User: The target is a bacterial ribulose-6-phosphate epimerase.

Target sequence: MANFIIELSIHAEVLNGLAFRLIDKIHDAGLKAGVVLNPETPVSTIFPYIDLLDKVTIMTVDPGFAGQRFLESTLYKIQELRQLRVQNGYHYIIEMDGSSSRKTFKQIDVAGPDIYVIGRSGLFGLDDDIAKAWDICSRDYEEMTGKTMPIK

Starting minibinder: RRPLFAIDVVATAEAAERIRQELSKAARVFLFPIGRSSDGRPIVRVTVPPPDMPDDDVIAASPTAV

In silico complex, binder last:
Amino acid sequence: MANFIIELSIHAEVLNGLAFRLIDKIHDAGLKAGVVLNPETPVSTIFPYIDLLDKVTIMTVDPGFAGQRFLESTLYKIQELRQLRVQNGYHYIIEMDGSSSRKTFKQIDVAGPDIYVIGRSGLFGLDDDIAKAWDICSRDYEEMTGKTMPIK
Amino acid sequence: RRPLFAIDVVATAEAAERIRQELSKAARVFLFPIGRSSDGRPIVRVTVPPPDMPDDDVIAASPTAV
């Protein structure tokens, strides 16, 4: 019955010298600890505590405004995080968040995050029926990347 | 390596379970509570893993895994 264990993810930009204390408190509470990097924040910002992290989320759009322009330059941070994880044996999951859709699937796939967060432009806006929207999204993903989406 | 997809919805537990049931017609689906919106409504992550990812690995990659 671990259904109430919650991960906490905090923007790296607001940790302001408190990162080790906050990460320790999150882990002491039995939770996973994540950080979110806004588009302009380099991966080097998290180097002091990167070995403690369970997840890193790369924002690929400016936060707080739906439909914002996809920021291709943020994808290099995903590639950097993948290299650092292999080279150093870190354990974080790499997530991207922002404008995952048919238009961006190829570029995101090349960068190679572990998790795509997908919303209105890539899924919910495709059909009012969520199962039909998923079928369209799956076709879009397969077409743009050449990779098979999960089906039951 | 195929990715895991995550859909974050502001929904009651009943509505989230309905979304899971509807998506389950097309994919293997997991639900994880991840927080609350500013007005106190729960936020649920609807997770669609790649077909070859074992259940234990999906749970480990999810916000509710330990």
């Amino acid at each position: 019955m671990a259904n109430f264990i919650i991960e906490l993810s905090i923007h790296a930009e607001v940790l302001n010298g408190l990162a080790f204390r906050l990460i320790d408190k999150i882990h002491d509470a039995g939770l996973k600890a994540g950080v979110v990097l806004n588009p302009e924040t380099p991966v080097s910002t998290i180097f002091p505590y990167i070995d403690l992290l369970d997840k890193v989320t790369i924002m690929t759009v400016d936060p707080g405004f739906a439909g914002q322009r996809f920021l291709e330059s943020t994808l290099y941070k995903i590639q950097e995080l993948r290299q650092l994880r292999v080279q150093n044996g870190y354990h974080y999951i790499i997530e991207m968040d922002g404008s995952s859709s048919r238009k961006t699937f190829k570029q995101i796939d090349v960068a190679g995050p572990d998790i795509y967060v997908i919303g209105r432009s890539g899924l919910f806006g495709l059909d009012d029926d969520i199962a039909k929207a998923w079928d369209i999204c799956s076709r879009d993903y397969e077409e743009m990347t050449g990779k098979t989406m999960p089906i039951k | 390596r195929r990715p895991l997809f995550a859909i974050d919805v502001v929904a009651t537990a009943e509505a989230a379970e309905r979304i899971r049931q509807e998506l389950s017609k097309a994919a293997r689906v997991f639900l994880f509570p991840i927080g609350r919106s500013s007005d106190g409504r729960p936020i649920v992550r609807v997770t669609v893993p790649p077909p070859d990812m074992p259940d234990d690995d999906v749970i480990a990659a999810s916000p509710t895994a330990v």

Reply: Every structure and binding effect here is a computed best guess, with nothing measured.

User: In the binder's loops, Arg2 touches target Lys147 and Thr148, and Pro51 touches target Pro150. What do p.Arg2Glu and p.Pro51Asp do?

Reply: Predicted binding is about unchanged, so the starting sequence remains the working design. Glu2 only grazes target Tyr141, Lys147 and Thr148, Asp51 keeps the Pro150 contact, and binder Phe5 loses target Phe105. Placing an acid near that lysine brings no apparent gain.

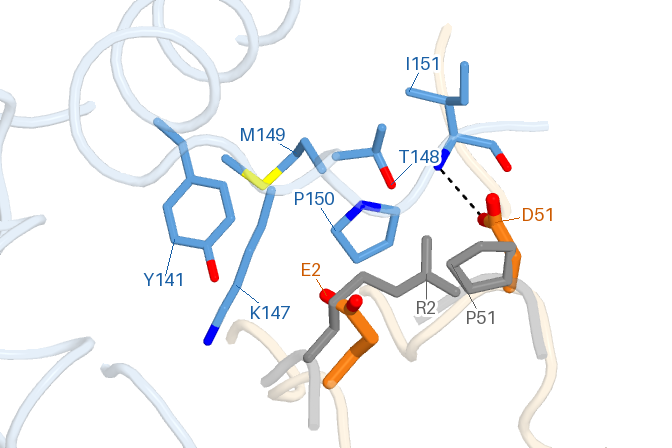
The p.Arg2Glu and p.Pro51Asp edits near target Lys147, Thr148 and Pro150, with old side chains gray, new ones orange and target residues blue. Each close-up shows one of several predicted models, with close polar atoms joined by dashes; only those that persist from model to model count as bonds in the text.

User: What about p.Leu23Ala with p.Val48Met? Leu23, in the binder's first helix, meets target Ile130 and Trp134; Val48, in its third strand, meets target Trp134 and Pro150.

Reply: The pair is predicted to weaken binding greatly, leaving no reliable complex. Shortening one side chain and lengthening the other may spoil the fit around the tryptophan.

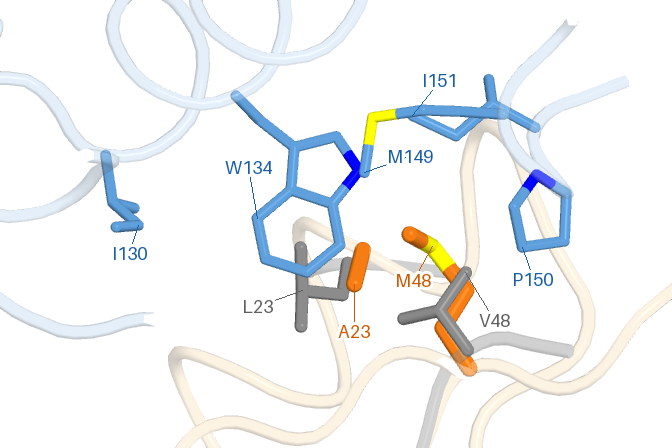
The p.Leu23Ala and p.Val48Met edits beside target Ile130, Trp134 and Pro150.

User: Val9, in the binder's first strand, touches target Phe124. How does p.Val9Tyr fare?

Reply: It is predicted to weaken binding. Tyr9 makes no consistent target contact, though binder Glu22 now reaches target Ile130. The ring may be too bulky to sit where valine does.

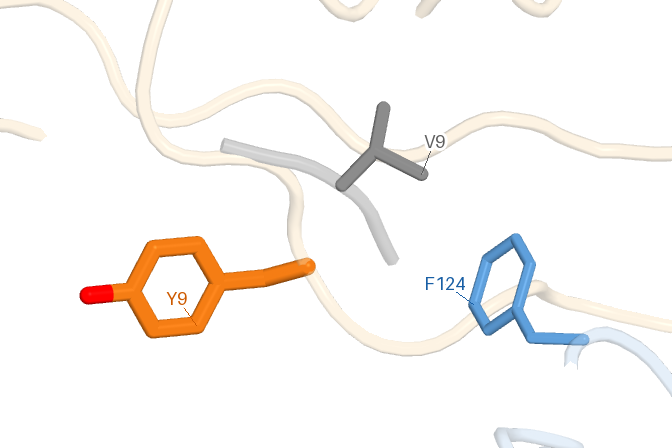
The p.Val9Tyr edit near target Phe124.

User: On that strand, Leu4 touches target Ile115 and forms backbone hydrogen bonds with target Asp114 and Tyr116, while Asp8 brushes target Val117. What follows from p.Leu4Met and p.Asp8Leu?

Reply: Weaker binding is predicted, and the binder's placement becomes uncertain. Both new side chains are hydrophobic, but no dependable contacts show which causes trouble.

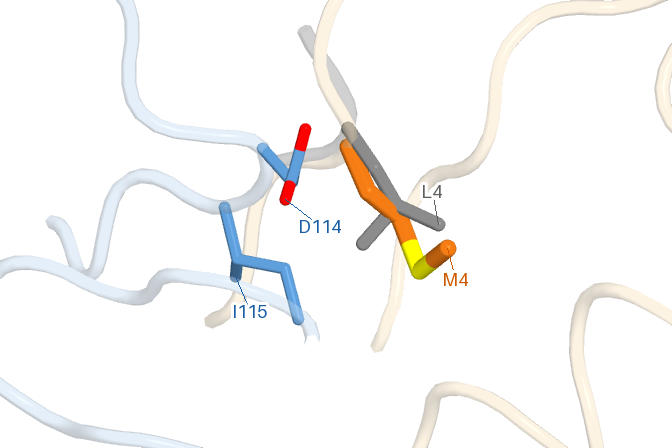
The p.Leu4Met edit beside target Asp114 and Ile115.

User: Take p.Arg2Phe alone, replacing the arginine against target Lys147 and Thr148.

Reply: This edit is predicted to strengthen binding and enters the working design. Phe2 lies against target Tyr141, Thr148, Met149 and Pro150, a largely nonpolar patch that probably suits a ring better than a charge. Binder Pro51 gains target Met149 and binder Asp52 gains target Pro150, while binder Phe5, Val9 and Val48 lose target Met149, Phe124 and Pro150, respectively.

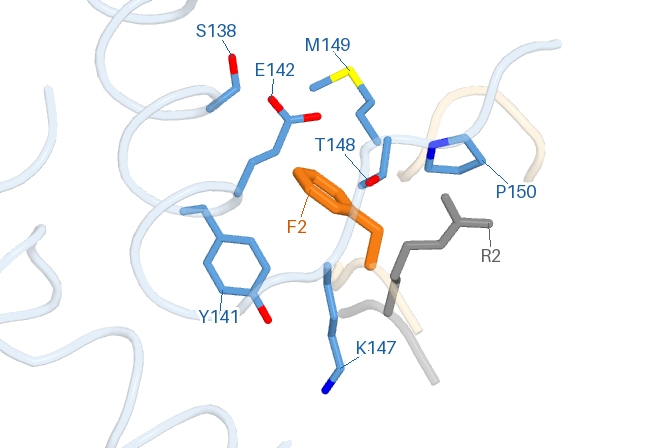
The p.Arg2Phe edit among target Tyr141, Thr148, Met149 and Pro150.

User: Suppose p.Phe2Val replaces that ring, alongside p.Leu4Phe beside target Ile115 and p.Gly35Ile at a second-strand position with no regular target contact.

Reply: The combination is predicted to weaken binding. The binder shifts, and Val2 retains only target Tyr141. Phe4 still touches target Ile115, while Ile35 meets target Ile5 and Leu8 and forms backbone hydrogen bonds with target Glu7 and Ser9. Losing the ring at position 2 may outweigh these additions, though no edit is isolated.

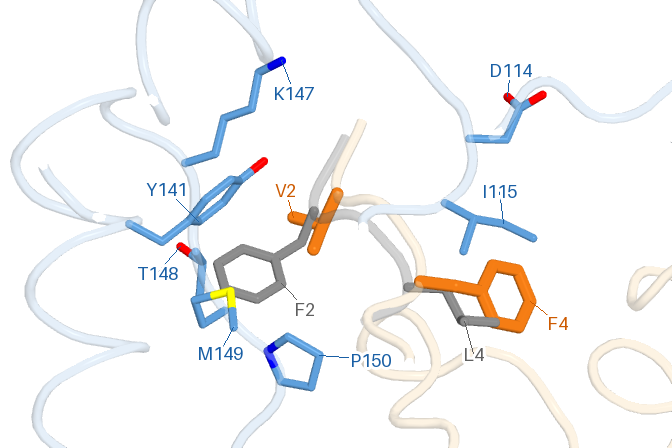
The p.Phe2Val and p.Leu4Phe edits near target Ile115, Tyr141 and Pro150.

User: Binder Ile7, on the first strand, touches target Leu123 and Phe124; helical Ala26 touches target Ala131; Pro51 touches target Met149 and Pro150. What of p.Ile7Tyr, p.Ala26Phe and p.Pro51Val?

Reply: Together they are predicted to weaken binding sharply. Tyr7 adds target Ile118 and Trp134, Phe26 adds target Trp134 and a backbone bond to Lys152, and Val51 moves to target Ile151. But the binder repositions, its Phe2 and Pro3 losing target Tyr141 and its Phe5 losing target Phe105. The added bulk may displace existing anchors.

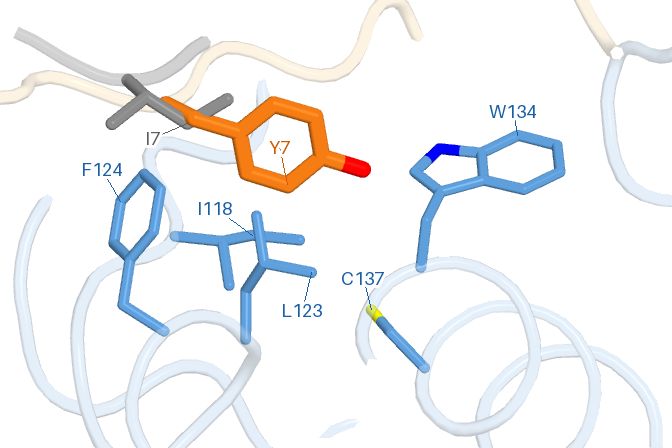
The p.Ile7Tyr edit among target Ile118, Leu123, Phe124 and Trp134.

User: And p.Glu22Trp, p.Leu23Trp and p.Ala27Phe? Binder Glu22 sits near the similarly charged target Asp129, Leu23 touches target Ile130 and Trp134, and Ala27, just past the helix, also touches that tryptophan.

Reply: Predicted binding weakens severely, with no trustworthy arrangement of the chains. Three large rings probably overcrowd this face, whatever relief comes from removing the charge repulsion.

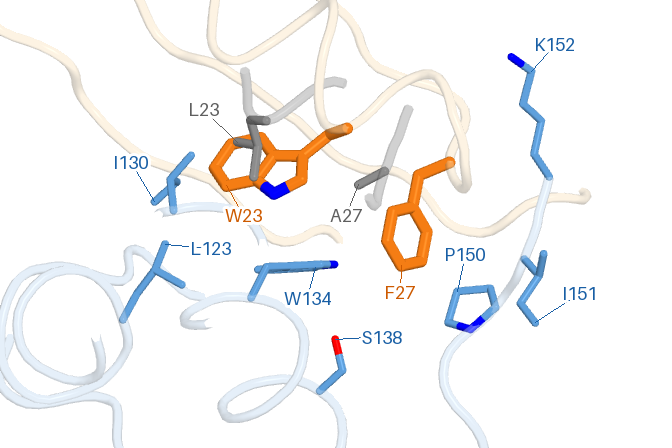
The p.Leu23Trp and p.Ala27Phe edits around target Ile130 and Trp134.

User: The binder's loop residue Pro50 only skims target Pro150. What does p.Pro50Ala do?

Reply: It is predicted to weaken binding greatly. Ala50 has no lasting target contact, and binder Pro51 loses target Met149. Such small contact changes hardly explain the drop; proline's rigidity may hold the loop in shape.

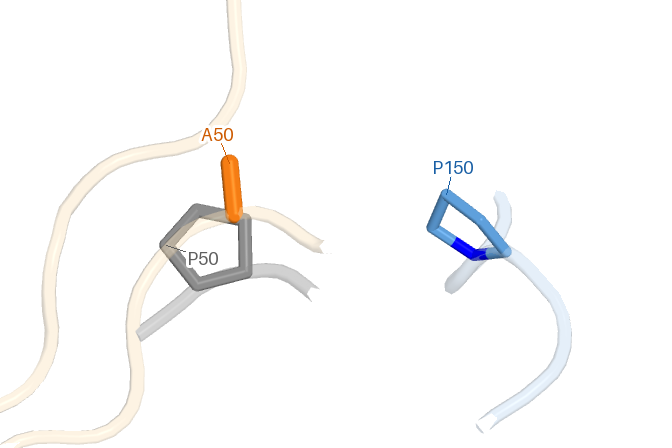
The p.Pro50Ala edit near target Pro150.

User: Consider p.Pro33Trp with p.Arg45Tyr. Binder Pro33, in the second strand, grazes target Asn3 and Ile5. Arg45, in the third, forms a salt bridge with target Glu95 near the positive Lys55.

Reply: Much weaker binding is predicted, without a credible docked position. Tyrosine cannot supply the salt bridge, and tryptophan may distort the strand, so either could be responsible.

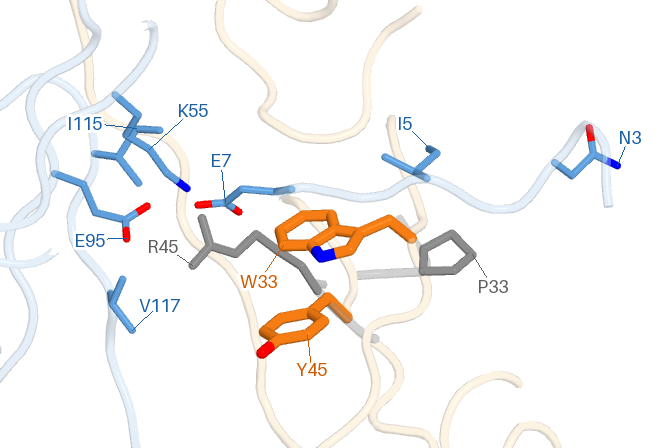
The p.Pro33Trp and p.Arg45Tyr edits, overlaid on the working design's pose, near target Asn3, Ile5, Lys55 and Glu95.

User: Binder Ala6 makes backbone hydrogen bonds with target Tyr116 and Ile118, and helical Lys25 brushes target Ala131. How do p.Ala6Gly and p.Lys25Glu fare with p.Pro33Asp?

Reply: They are predicted to weaken binding substantially, and the complex is poorly defined. Glycine can make the same backbone bonds, but its flexibility may loosen the strand pairing. The two new acids could also contribute.

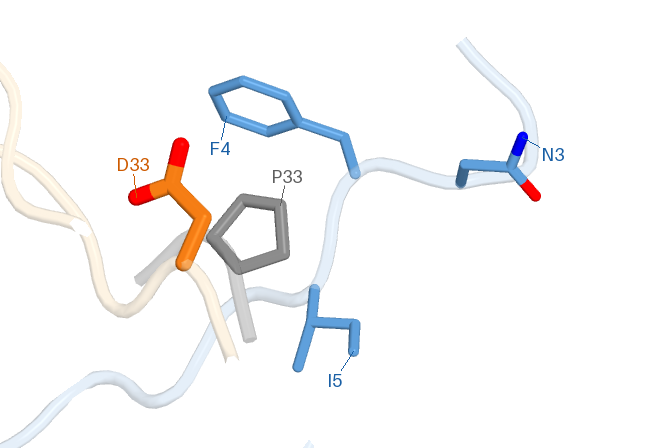
The p.Pro33Asp edit, overlaid on the working design's pose, near target Asn3, Phe4 and Ile5.

User: What about p.Asp8Glu beside target Val117, p.Leu23Ala against target Ile130 and Trp134, and p.Pro33Lys near target Asn3 and Ile5?

Reply: This design is predicted to weaken binding markedly, and no placement is convincing. Alanine probably leaves a hydrophobic gap. Bulky, acidic and basic replacements for binder Pro33 all accompany large losses, hinting at a structural role, but always alongside other edits.

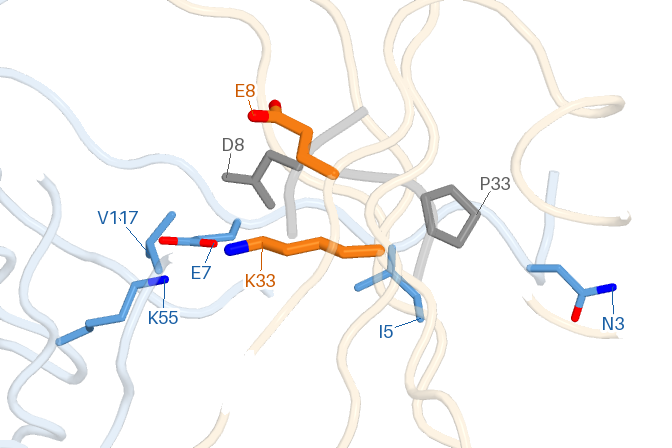
The p.Pro33Lys and p.Asp8Glu edits, overlaid on the working design's pose, near target Asn3, Ile5 and Val117.

User: Binder Phe5, in the first strand, nestles among target Phe105, Tyr116, Ile118, Trp134 and Tyr141. At the binder's ends, Arg1 skims target Tyr141 and Lys147, and Val66 skims target Leu31. What happens with p.Arg1Phe, p.Phe5Val and p.Val66Glu?

Reply: The set is predicted to weaken binding drastically, leaving the interface unresolved. Valine probably underfills the aromatic pocket, although the terminal edits cannot be cleared.

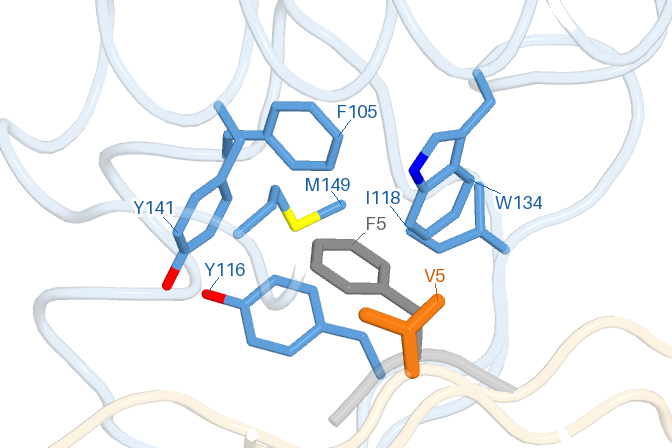
The p.Phe5Val edit among target Phe105, Tyr116, Ile118, Trp134 and Tyr141.

User: Take p.Ile19Val, p.Ala27Phe and p.Asp52Glu. The binder's helical Ile19 grazes target Ile130, while Ala27 and Asp52, in loops, touch target Trp134 and Pro150, respectively.

Reply: A large weakening of binding is predicted. Val19 settles against target Ile130 and Phe27 reaches target Trp134 and Ile151, but Glu52 loses its contact. Binder Leu23 also loses target Ile130, and binder Phe5 loses target Phe105. The new ring may wedge its neighbors out of place.

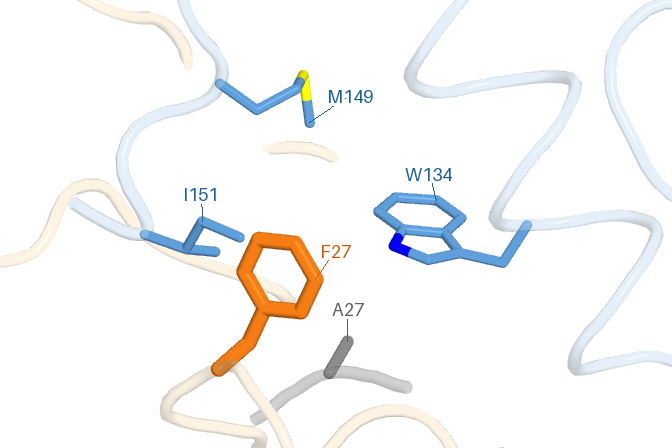
The p.Ala27Phe edit beside target Trp134, Met149 and Ile151.

User: How about p.Phe2Tyr, on the target's Tyr141, Thr148, Met149 and Pro150 patch, with p.Val10Thr at a first-strand position lacking regular target contact?

Reply: The pair is predicted to strengthen binding, and both join the working design. Tyr2 keeps the ring's contacts and adds a hydrogen bond to target Glu142, while Thr10 stays off the target. That bond could help, but its effect is not separated from the threonine's.

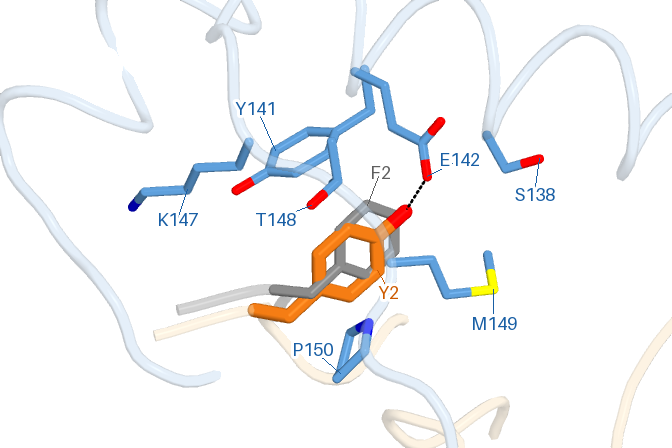
The p.Phe2Tyr edit near target Tyr141, Glu142, Met149 and Pro150.

User: What if p.Tyr2Phe removes that hydroxyl, together with p.Val44Tyr and p.Thr47Val, at third-strand positions that make no consistent target contact?

Reply: These are predicted to strengthen binding, and all three are carried forward. Phe2 keeps the patch but gives up target Glu142, so that bond appears dispensable. Tyr44 and Val47 stay off the target, and the contacts do not explain the gain. Both residues favor strands and might steady the binder's sheet.

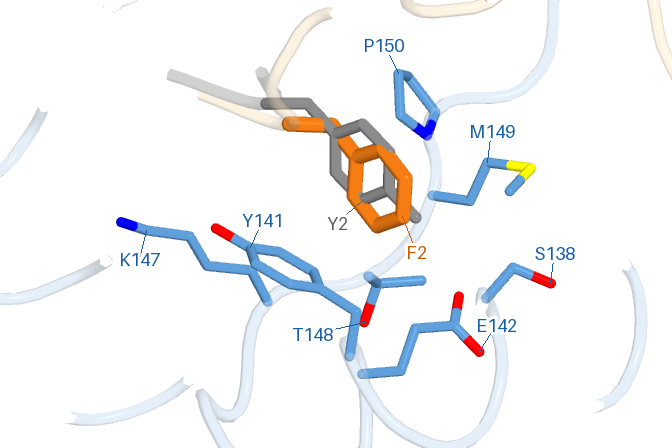
The p.Tyr2Phe edit near target Tyr141, Glu142, Met149 and Pro150.

User: Binder Leu4 touches target Ile115 and bonds to the backbone of target Tyr116; Ala65, in the tail, has no settled contact. What do p.Leu4Val and p.Ala65Ser do?

Reply: Predicted binding hardly moves, so the working design stands. Val4 keeps both interactions and adds a backbone bond to target Asp114, while Ser65 brushes target Ile6. Valine seems sufficient here, perhaps because the pairing runs through the backbone.

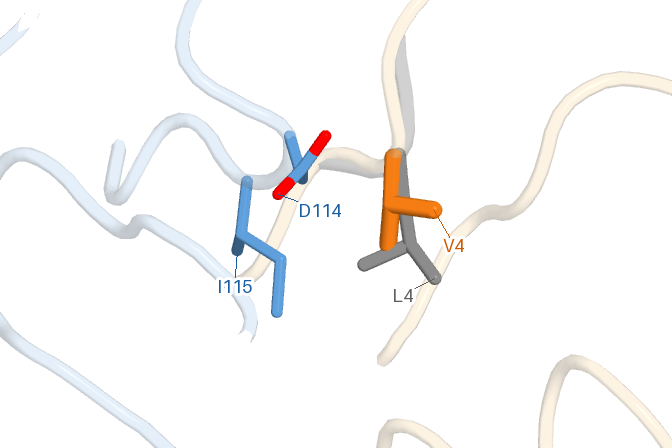
The p.Leu4Val edit beside target Asp114 and Ile115.

User: Which design is best overall?

Reply: The one carrying p.Arg2Phe, p.Val10Thr, p.Val44Tyr and p.Thr47Val. It has a confidently modelled interface and is predicted to bind far more strongly than the start.

Final sequence: RFPLFAIDVTATAEAAERIRQELSKAARVFLFPIGRSSDGRPIYRVVVPPPDMPDDDVIAASPTAV

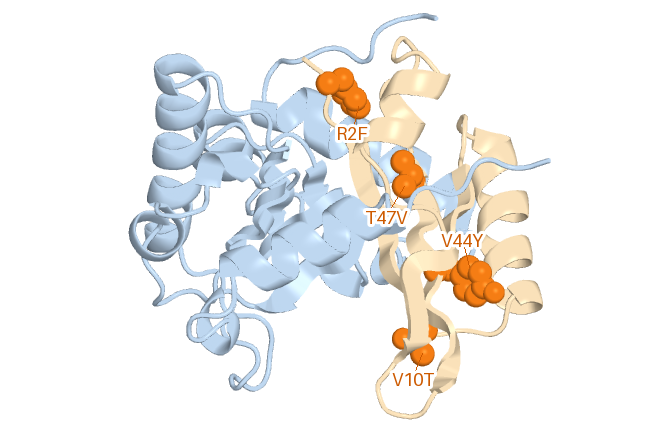
The final complex, with the target pale blue, the binder pale orange and side chains that differ from the start as orange spheres.

User: What does this target want from a binder?

Reply: The predictions favor a strand paired through binder positions 4 and 6 with the backbone of target Tyr116 and Ile118. Along it, they favor Phe5 in the aromatic pocket, Ile7 against target Leu123 and Phe124, and leucine or valine at 4. The clearest gain is an aromatic ring at binder position 2, covering target Tyr141, Met149 and Pro150.

Around target Trp134, they favor modest hydrophobic side chains: binder Leu23, Ala27 and Val48. The best design also keeps binder Pro33, Pro50 and the Arg45 salt bridge to target Glu95, and may benefit from strand-friendly residues away from the interface.

They disfavor tyrosine at binder position 9 and alanine at 50. Judging from combined edits only, they also disfavor shrinking Phe5 or Leu23, putting glycine in the pairing strand, and crowding target Trp134 with new rings, even when those rings add contacts.